Minibinder design against Haemophilus pseudouridine synthase

The binder covers a patch of Haemophilus pseudouridine synthase where strands carrying valine, cysteine and tyrosine side chains are bordered by loops of mixed polar and nonpolar character. Every structure and binding outcome described here comes from calculation, and none from experiment.

Target sequence: MKKSLTLAVLSLCAASSVFAASDVPQEPQPTLYLSTYDMSGKTPTDLGKKDISRSAKAHQLCWVANGNFAKQITVTEVFKSPEKTTFAVSENPNAVKVSEDKKTHTITTTRDALNQGKTVVNCWKFDEKDPRGQYTIQVQVGEIVYDPLTFNVVK

Starting binder, 68 residues: SPLTPEELLAEFEKAIDEAAEGENPFERLDEAIEAFEEAMEGVDPAKVERLVIKGQILYNNARKRLRQ

Predicted complex (target, then binder):
Amino acid sequence: MKKSLTLAVLSLCAASSVFAASDVPQEPQPTLYLSTYDMSGKTPTDLGKKDISRSAKAHQLCWVANGNFAKQITVTEVFKSPEKTTFAVSENPNAVKVSEDKKTHTITTTRDALNQGKTVVNCWKFDEKDPRGQYTIQVQVGEIVYDPLTFNVVK
Amino acid sequence: SPLTPEELLAEFEKAIDEAAEGENPFERLDEAIEAFEEAMEGVDPAKVERLVIKGQILYNNARKRLRQ
Repeated sequence: MKKSLTLAVLSLCAASSVFAASDVPQEPQPTLYLSTYDMSGKTPTDLGKKDISRSAKAHQLCWVANGNFAKQITVTEVFKSPEKTTFAVSENPNAVKVSEDKKTHTITTTRDALNQGKTVVNCWKFDEKDPRGQYTIQVQVGEIVYDPLTFNVVK
Repeated sequence: SPLTPEELLAEFEKAIDEAAEGENPFERLDEAIEAFEEAMEGVDPAKVERLVIKGQILYNNARKRLRQ
């Protein structure tokens, strides 16, 4: 009967799990686009760099995720700073969880995905209260955890 | 005649500013971004991603100003 052939096909699918155990490297987690934008003009200008001035009032550090997201999507941002600092989400202060040493901040928000659910963007400003130095950011958008990125806060 | 991609983004920036000053500013902002997204369907696909990124930055900043 054809049912035995179906079971054999399922056995071949189980052999595929042996193939899945192969060490053929897959591309690592997708990388976010991270850049500083200048907001001084009518529309934003991409400066194409990961340095963000804490004195340039028109600069924002932005990341861009491309994918297929629900129109409303949960975003988690984990910042690690070189010194104690603060991060604030004024519309939802409870969105921020702070480590004991105040160097790791986990921010969870709901964001809109635009371009038919294909694009999520978020931006941050820095100011004189923020320590200069090297930070890391790791972003999760829905189920996708992106590789950590490094940026510098400069004068 | 159809607007250039840069003109569409500039028109969207104006719409954002007008919506933020009007009645029901959050609803009006949402209407503005929906119209912008619809207009992007007519744009050269090679340019859409960069315009959407800039449009979303403008929209997000406008919402932040209203929540002050």

At the start, binder helix 3 lays Val52, Ile53 and Ile57 across the strands. Helix 2 meets the target loop at Leu114 and Asn115, and helix 1 reaches another at target Lys42 and Thr43. Each candidate makes replacements in the current lead, initially the starting binder. Residues belong to the binder unless marked as the target's.

1. Aspartate in place of Glu37 (helix 2) and glutamate in place of Asn61 (helix 3) leave predicted binding about the same. The shorter Asp37 still touches target Leu114 and hydrogen-bonds to the backbone of target Asn115, while Glu61 loses the hydrogen bond to target Gln60. The binder shifts, trading peripheral contacts without net benefit, and the starting design stays the lead.

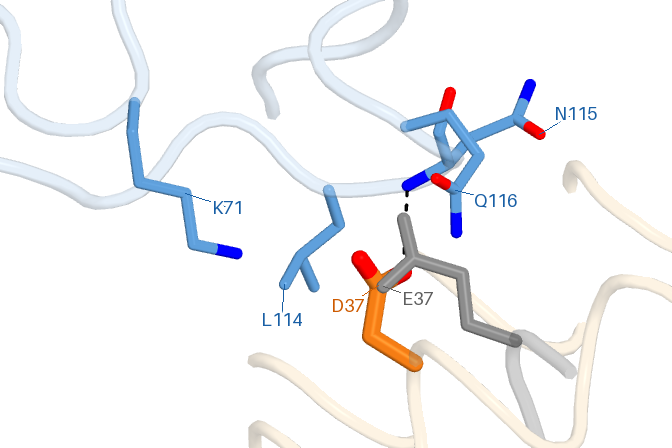
Aspartate in place of Glu37 near target Leu114, Asn115 and Gln116, with the old side chain gray, the new one orange and target residues blue. Only one of the repeated predictions is pictured each time, with dashes for its possible hydrogen bonds; a bond that most other predictions lack is treated as absent in the text.

2. Tyrosine in place of Glu49 and phenylalanine in place of Asn61, both on helix 3, are strongly disfavored by the calculation. The original side chains hydrogen-bond to target Asn66 and Gln60, respectively. Bulky rings may suit these polar partners poorly, but the model cannot place this candidate reliably, so its contacts are unknown.

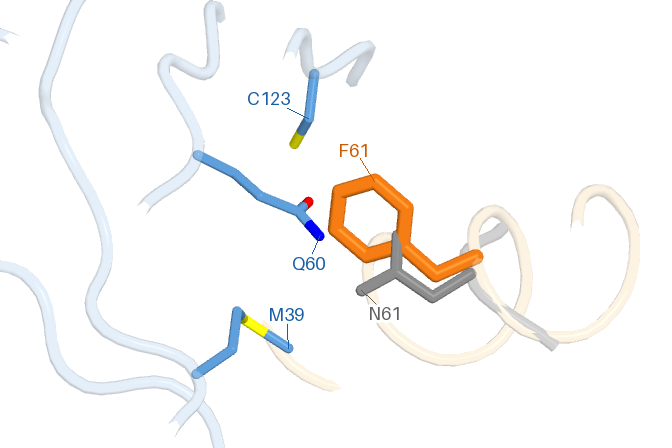
Phenylalanine in place of Asn61, laid onto the earlier pose beside target Met39, Gln60 and Cys123.

3. With valine in place of Leu9 (helix 1) and lysine in place of Arg67 (helix 3), the candidate is predicted to bind much worse. Val9 keeps the contact with target Thr43, whereas Lys67 only grazes target Glu91, against which arginine rests. These modest differences do not explain so large a drop.

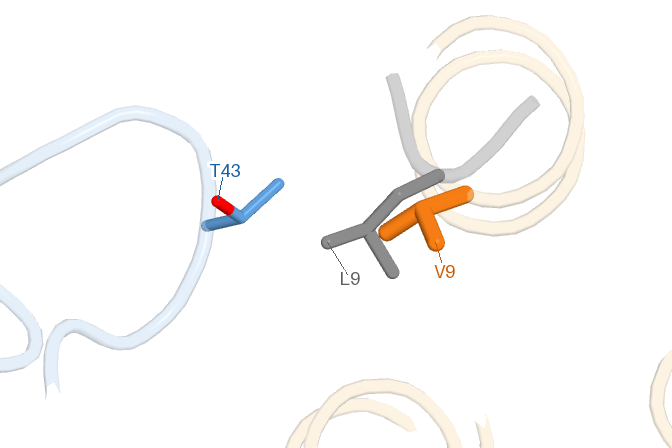
Valine in place of Leu9 beside target Thr43.

4. Histidine in place of Leu9 and serine in place of Ala10, on helix 1, make little difference to the prediction. Histidine meets target Thr43 as leucine does, and Ser10 gives up only a faint contact with it. This edge of the interface seems tolerant of polar side chains, and the lead is unchanged.

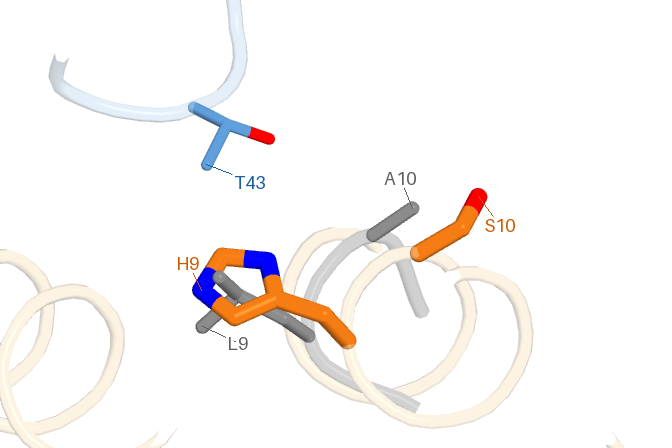
Histidine in place of Leu9 and serine in place of Ala10 near target Thr43.

5. Aspartate in place of Glu37, paired with valine in place of Gln56 (helix 3), is predicted to bind better. Asp37 retains target Leu114 and the backbone bond to target Asn115. Val56 loses glutamine's hydrogen bond to the backbone of target Asp112 and only brushes target Leu114 and Val121. The binder shifts, bringing Glu6, Val48 and Glu49 against target Lys42, Asn115 and Val64, respectively. The shorter side chains may allow a better overall fit, though neither can be credited alone. This becomes the current lead.

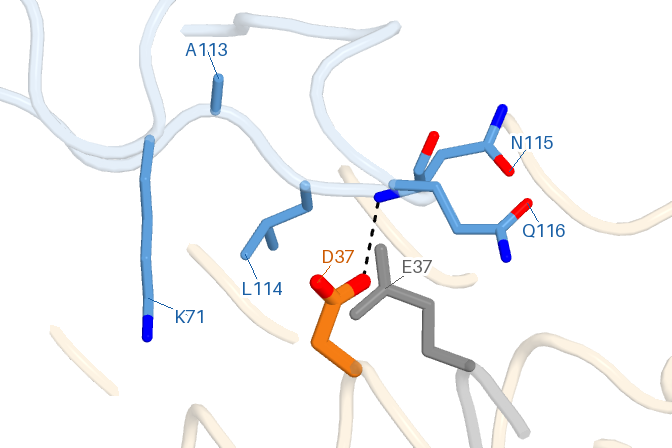
Aspartate in place of Glu37 beside target Ala113, Leu114, Asn115 and Gln116.

6. Phenylalanine in place of Glu49 and alanine in place of Ile53 make binding much less likely, by the model. Phe49 trades a hydrogen bond to target Tyr37 for contacts with target Tyr33 and Asn66. Ile53 spans target Tyr37, Pro44, Val64 and Val121, but alanine reaches only target Val64, and the binder moves. An underfilled hydrophobic center is a plausible cause.

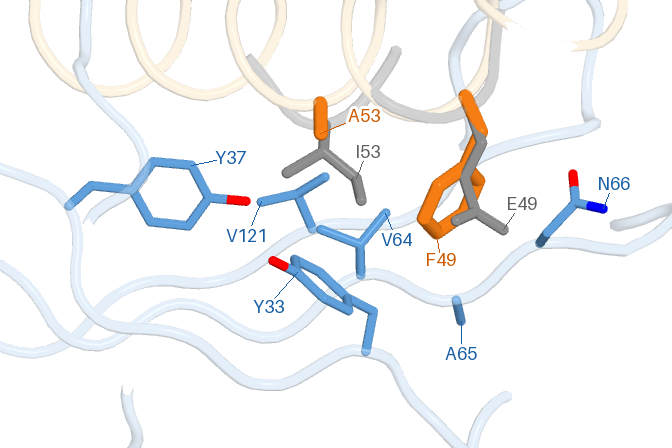
Alanine in place of Ile53 and phenylalanine in place of Glu49 near target Tyr33, Tyr37, Val64 and Val121, with the old binder laid onto the new pose.

7. Phenylalanine in place of Glu49, this time with arginine in place of Asn60 (helix 3), is disfavored. The ring lies against target Tyr37 and Val64 and removes an acid from beside target Asp46. Arg60 gains hydrogen bonds to target Asn122 and the backbone of target Val121, but brings its positive charge close to target Arg111. Repulsion may outweigh those gains, although Phe49 could also be responsible.

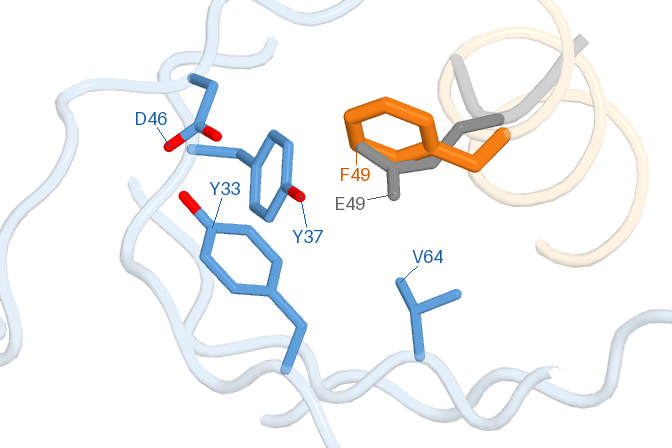
Phenylalanine in place of Glu49 among target Tyr33, Tyr37, Asp46 and Val64.

8. Valine in place of Ile57, on helix 3, is favored by the calculation. It keeps target Met39 and Cys123 and adds target Gln60. Nearby, Lys54 gains a hydrogen bond to the backbone of target Met39, and Asn60 bonds to target Arg111 and Asn122. A slightly smaller hydrophobic side chain probably lets the helix settle so that these polar groups meet. Val57 is carried forward in the current lead.

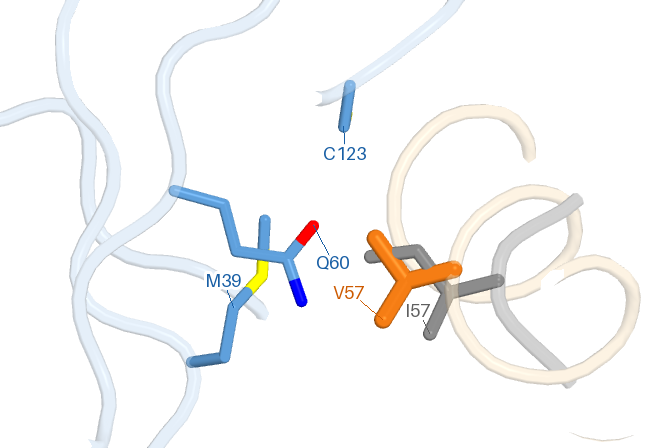
Valine in place of Ile57 against target Met39, Gln60 and Cys123.

9. The candidate with glutamate in place of Asp37 and valine in place of Ile53 is predicted to bind much worse. Glu37 adds contacts with target Asn115 and Gln116. Val53 keeps target Tyr37 and Val121 but exchanges target Pro44 and Val64 for target Met39 and Cys62. Losing isoleucine's reach may be costly, or the longer acid may seat the binder differently; the pair does not separate these effects.

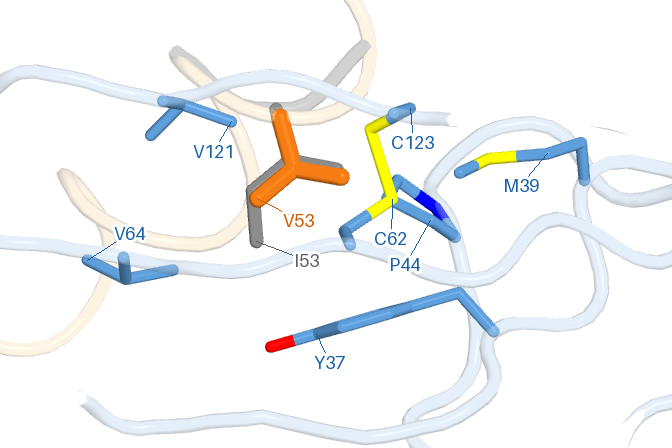
Valine in place of Ile53 among target Tyr37, Met39, Pro44, Cys62, Val64 and Val121.

10. Phenylalanine in place of Asn60 is strongly disfavored. The ring rests on target Glu91 and Arg111 but cannot make asparagine's hydrogen bonds to target Arg111 and Asn122. Val56 also loses target Val121, and Val57 loses target Met39, suggesting that bulk at this polar site disturbs the neighboring packing.

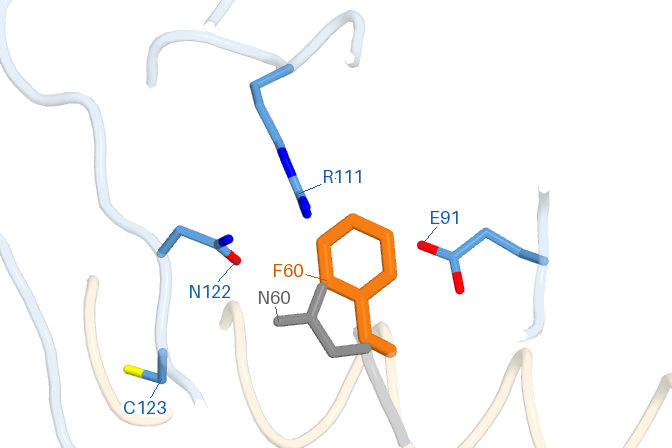
Phenylalanine in place of Asn60 near target Glu91, Arg111 and Asn122.

11. With lysine in place of Glu41 (helix 2) and glutamine in place of Val56, the model finds binding less likely. Each position keeps its partner, target Gln116 and Val121 respectively. However, Ile53 loses target Val121, Val57 loses target Met39, and Asn60 no longer bonds to target Arg111. The longer glutamine may unsettle helix 3, though the charge reversal could contribute.

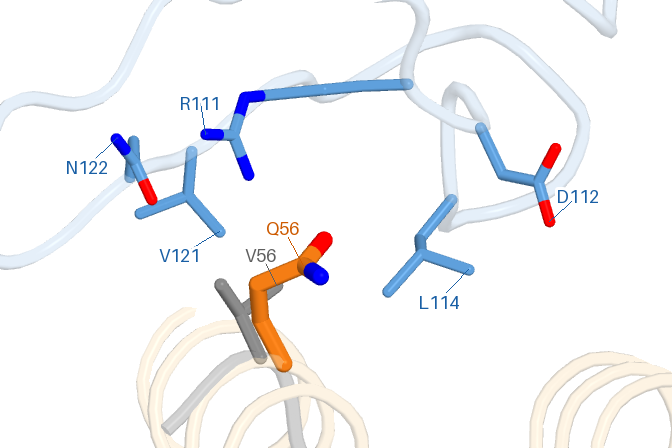
Glutamine in place of Val56 near target Arg111, Asp112, Leu114 and Val121.

12. Leucine in place of Ile33 (helix 2) and alanine in place of Arg67 give a candidate predicted to bind better. Leu33 keeps target Leu114 and also reaches target Asp112. Ala67 stays against target Ser90 and Glu91 without arginine's hydrogen bond to the latter's backbone. Leucine's branching may fit the loop better, or dropping a long flexible side chain may help. Both replacements join the current lead.

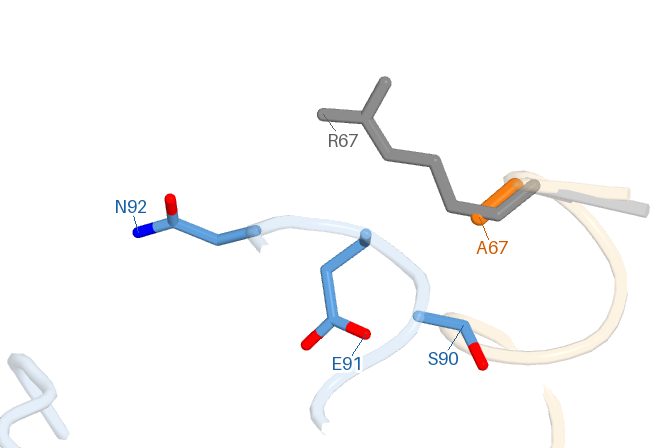
Alanine in place of Arg67 beside target Ser90, Glu91 and Asn92.

13. Alanine in place of Arg50 and isoleucine in place of Val52, on helix 3, are neither favored nor disfavored. Ala50 touches target Pro44 instead of hydrogen-bonding to its backbone, and Ile52 keeps valine's partners, target Leu114, Thr119 and Val121. The arginine bond appears dispensable in this pairing, but neither replacement is kept.

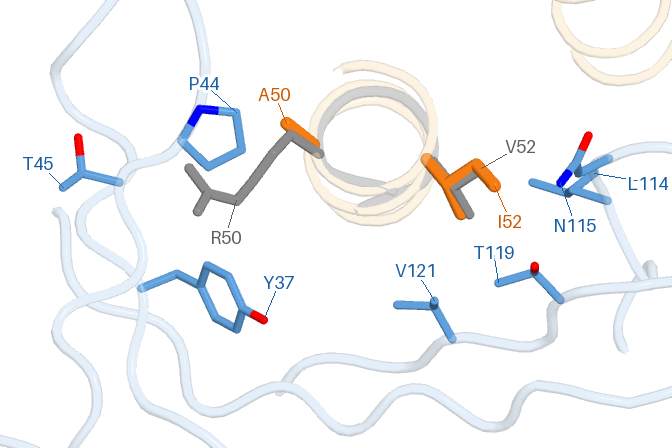
Isoleucine in place of Val52 and alanine in place of Arg50 near target Pro44, Leu114, Thr119 and Val121.

14. Isoleucine in place of Val48, early in helix 3, is predicted to bind about as well as the current lead. Either side chain rests on target Asn115, so the extra carbon apparently finds nothing new to grip. Val48 stays.

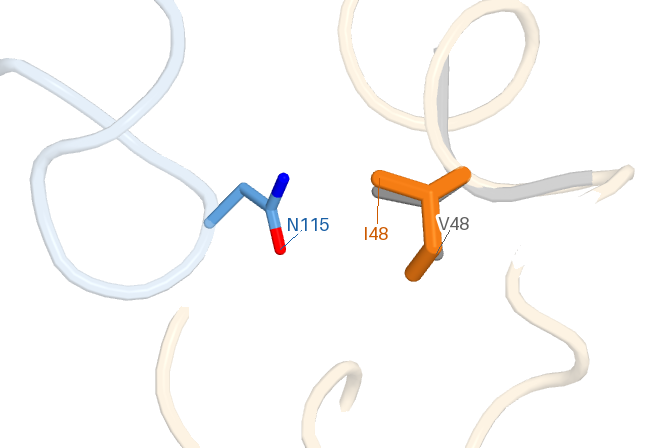
Isoleucine in place of Val48 beside target Asn115.

15. Threonine in place of Ile53 is predicted to bind worse. It keeps target Tyr37 and Val121 and picks up target Cys62, but loses target Pro44 and Val64. Threonine is smaller and brings a hydroxyl into a largely nonpolar patch. Made alone, this replacement supports the inference from candidates 6 and 9 that the position needs isoleucine's hydrophobic bulk.

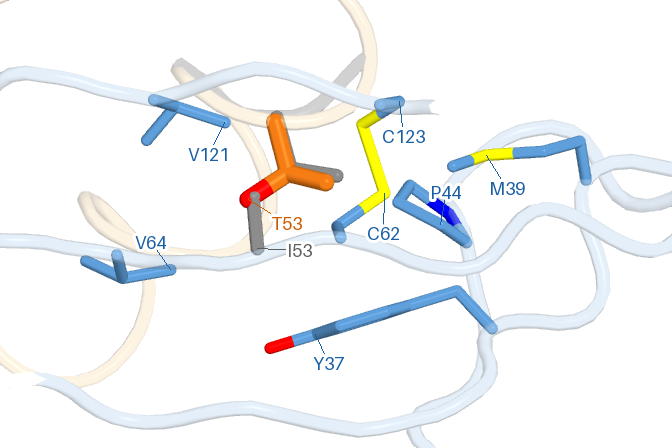
Threonine in place of Ile53 among target Tyr37, Pro44, Cys62, Val64 and Val121.

16. Glutamine in place of Glu41 and asparagine in place of Val52 leave the candidate much less likely to bind, by the model. No dependable arrangement of the complex emerges. In the lead, Glu41 touches target Gln116, and Val52 nestles among target Leu114, Thr119 and Val121. A polar amide in that mostly hydrophobic site is the likelier cause, though it is not tested alone.

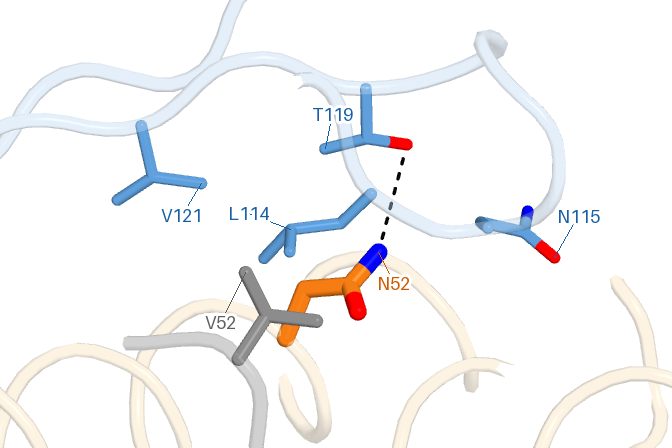
Asparagine in place of Val52, with target Leu114, Asn115, Thr119 and Val121.

17. Glutamate in place of Asn60 is disfavored by the calculation. It forms a salt bridge with target Arg111 but gives up the hydrogen bond to target Asn122. Farther along the helix, Arg63 loses its packing against target Glu91, and Ala67 leaves target Ser90. A complementary charge seems a poor substitute for the fit of the short neutral amide.

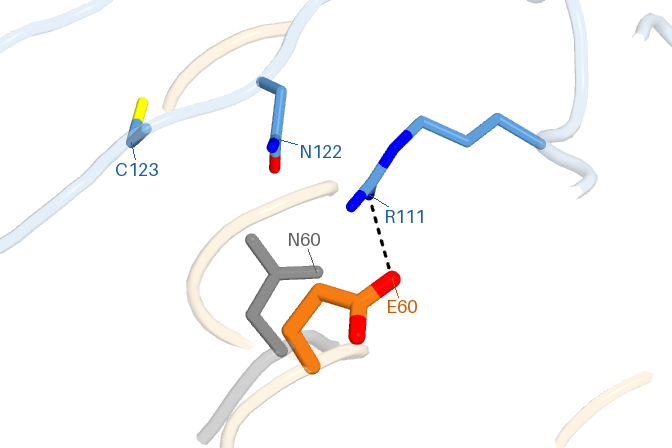
Glutamate in place of Asn60 near target Arg111, Asn122 and Cys123.

18. With aspartate in place of Glu6 (helix 1) and arginine in place of Lys64 (helix 3), predicted binding is essentially unchanged. Asp6 still meets target Lys42, and Arg64, like lysine, only skims target Ser90 and Glu91. Both preserve charge at the rim, which may explain the tolerance. Neither is carried forward.

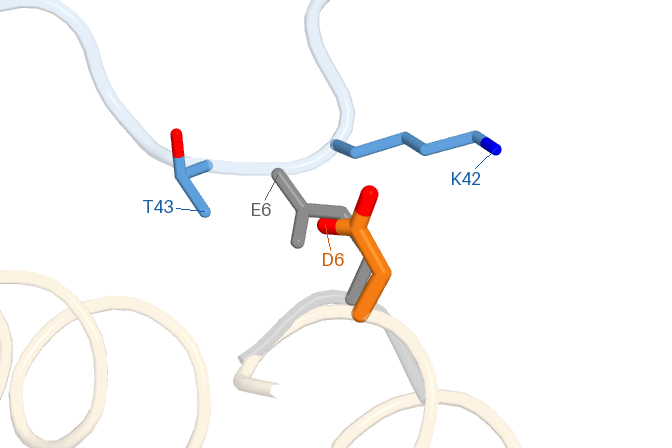
Aspartate in place of Glu6 beside target Lys42 and Thr43.

19. Isoleucine in place of Leu33 and glutamate in place of Asp37 yield a candidate predicted to bind much worse. In the lead, these helix 2 positions hold the target loop at Asp112, Leu114 and Asn115; here the binder's placement is too uncertain to read contacts. Both replacements restore starting residues, so their effect probably depends on the changes since made in helix 3.

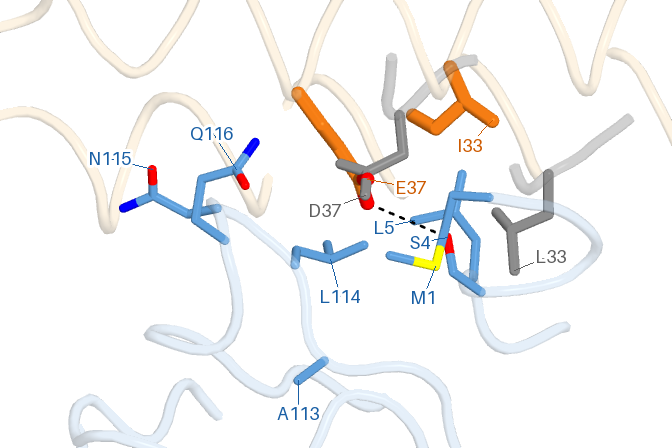
Glutamate in place of Asp37 and isoleucine in place of Leu33, with target residues including Leu114, Asn115 and Gln116.

The best design overall is candidate 12, which is predicted to bind much better than the start. It carries Leu33, Asp37, Val56, Val57 and Ala67.

Final binder: SPLTPEELLAEFEKAIDEAAEGENPFERLDEALEAFDEAMEGVDPAKVERLVIKGVVLYNNARKRLAQ

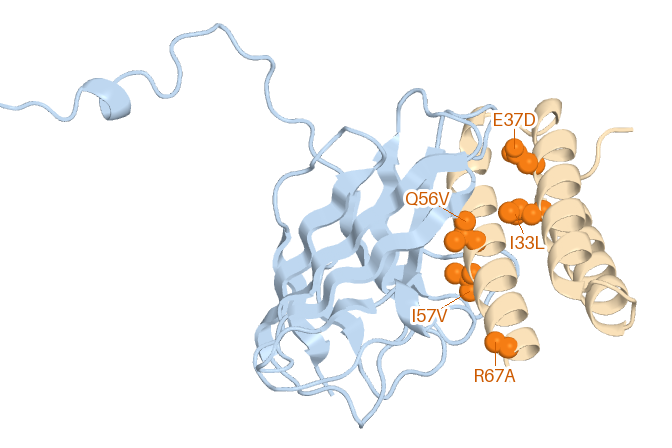
The final complex, with the target pale blue, the binder pale orange and side chains that differ from the start as orange spheres.

Against this target, the predictions favor a closely fitted hydrophobic face on helix 3. Position 53 does best with isoleucine, spanning target Tyr37, Pro44, Val64 and Val121, while position 57 prefers valine against target Met39, Gln60 and Cys123. Position 52 accepts valine or isoleucine. Beside this face, position 60 favors asparagine, hydrogen-bonded to target Arg111 and Asn122.

The calculations also favor Leu33 and Asp37 against the target loop around Leu114, with a compact Val56 and Ala67 on helix 3, though all rest on paired replacements. Rim positions 6, 48 and 64 tolerate conservative changes. The predictions argue against a smaller or polar side chain at 53 and an aromatic or charged one at 60. Less certainly, they also argue against a polar residue at 52, an aromatic ring at 49 and a return to glutamate at 37.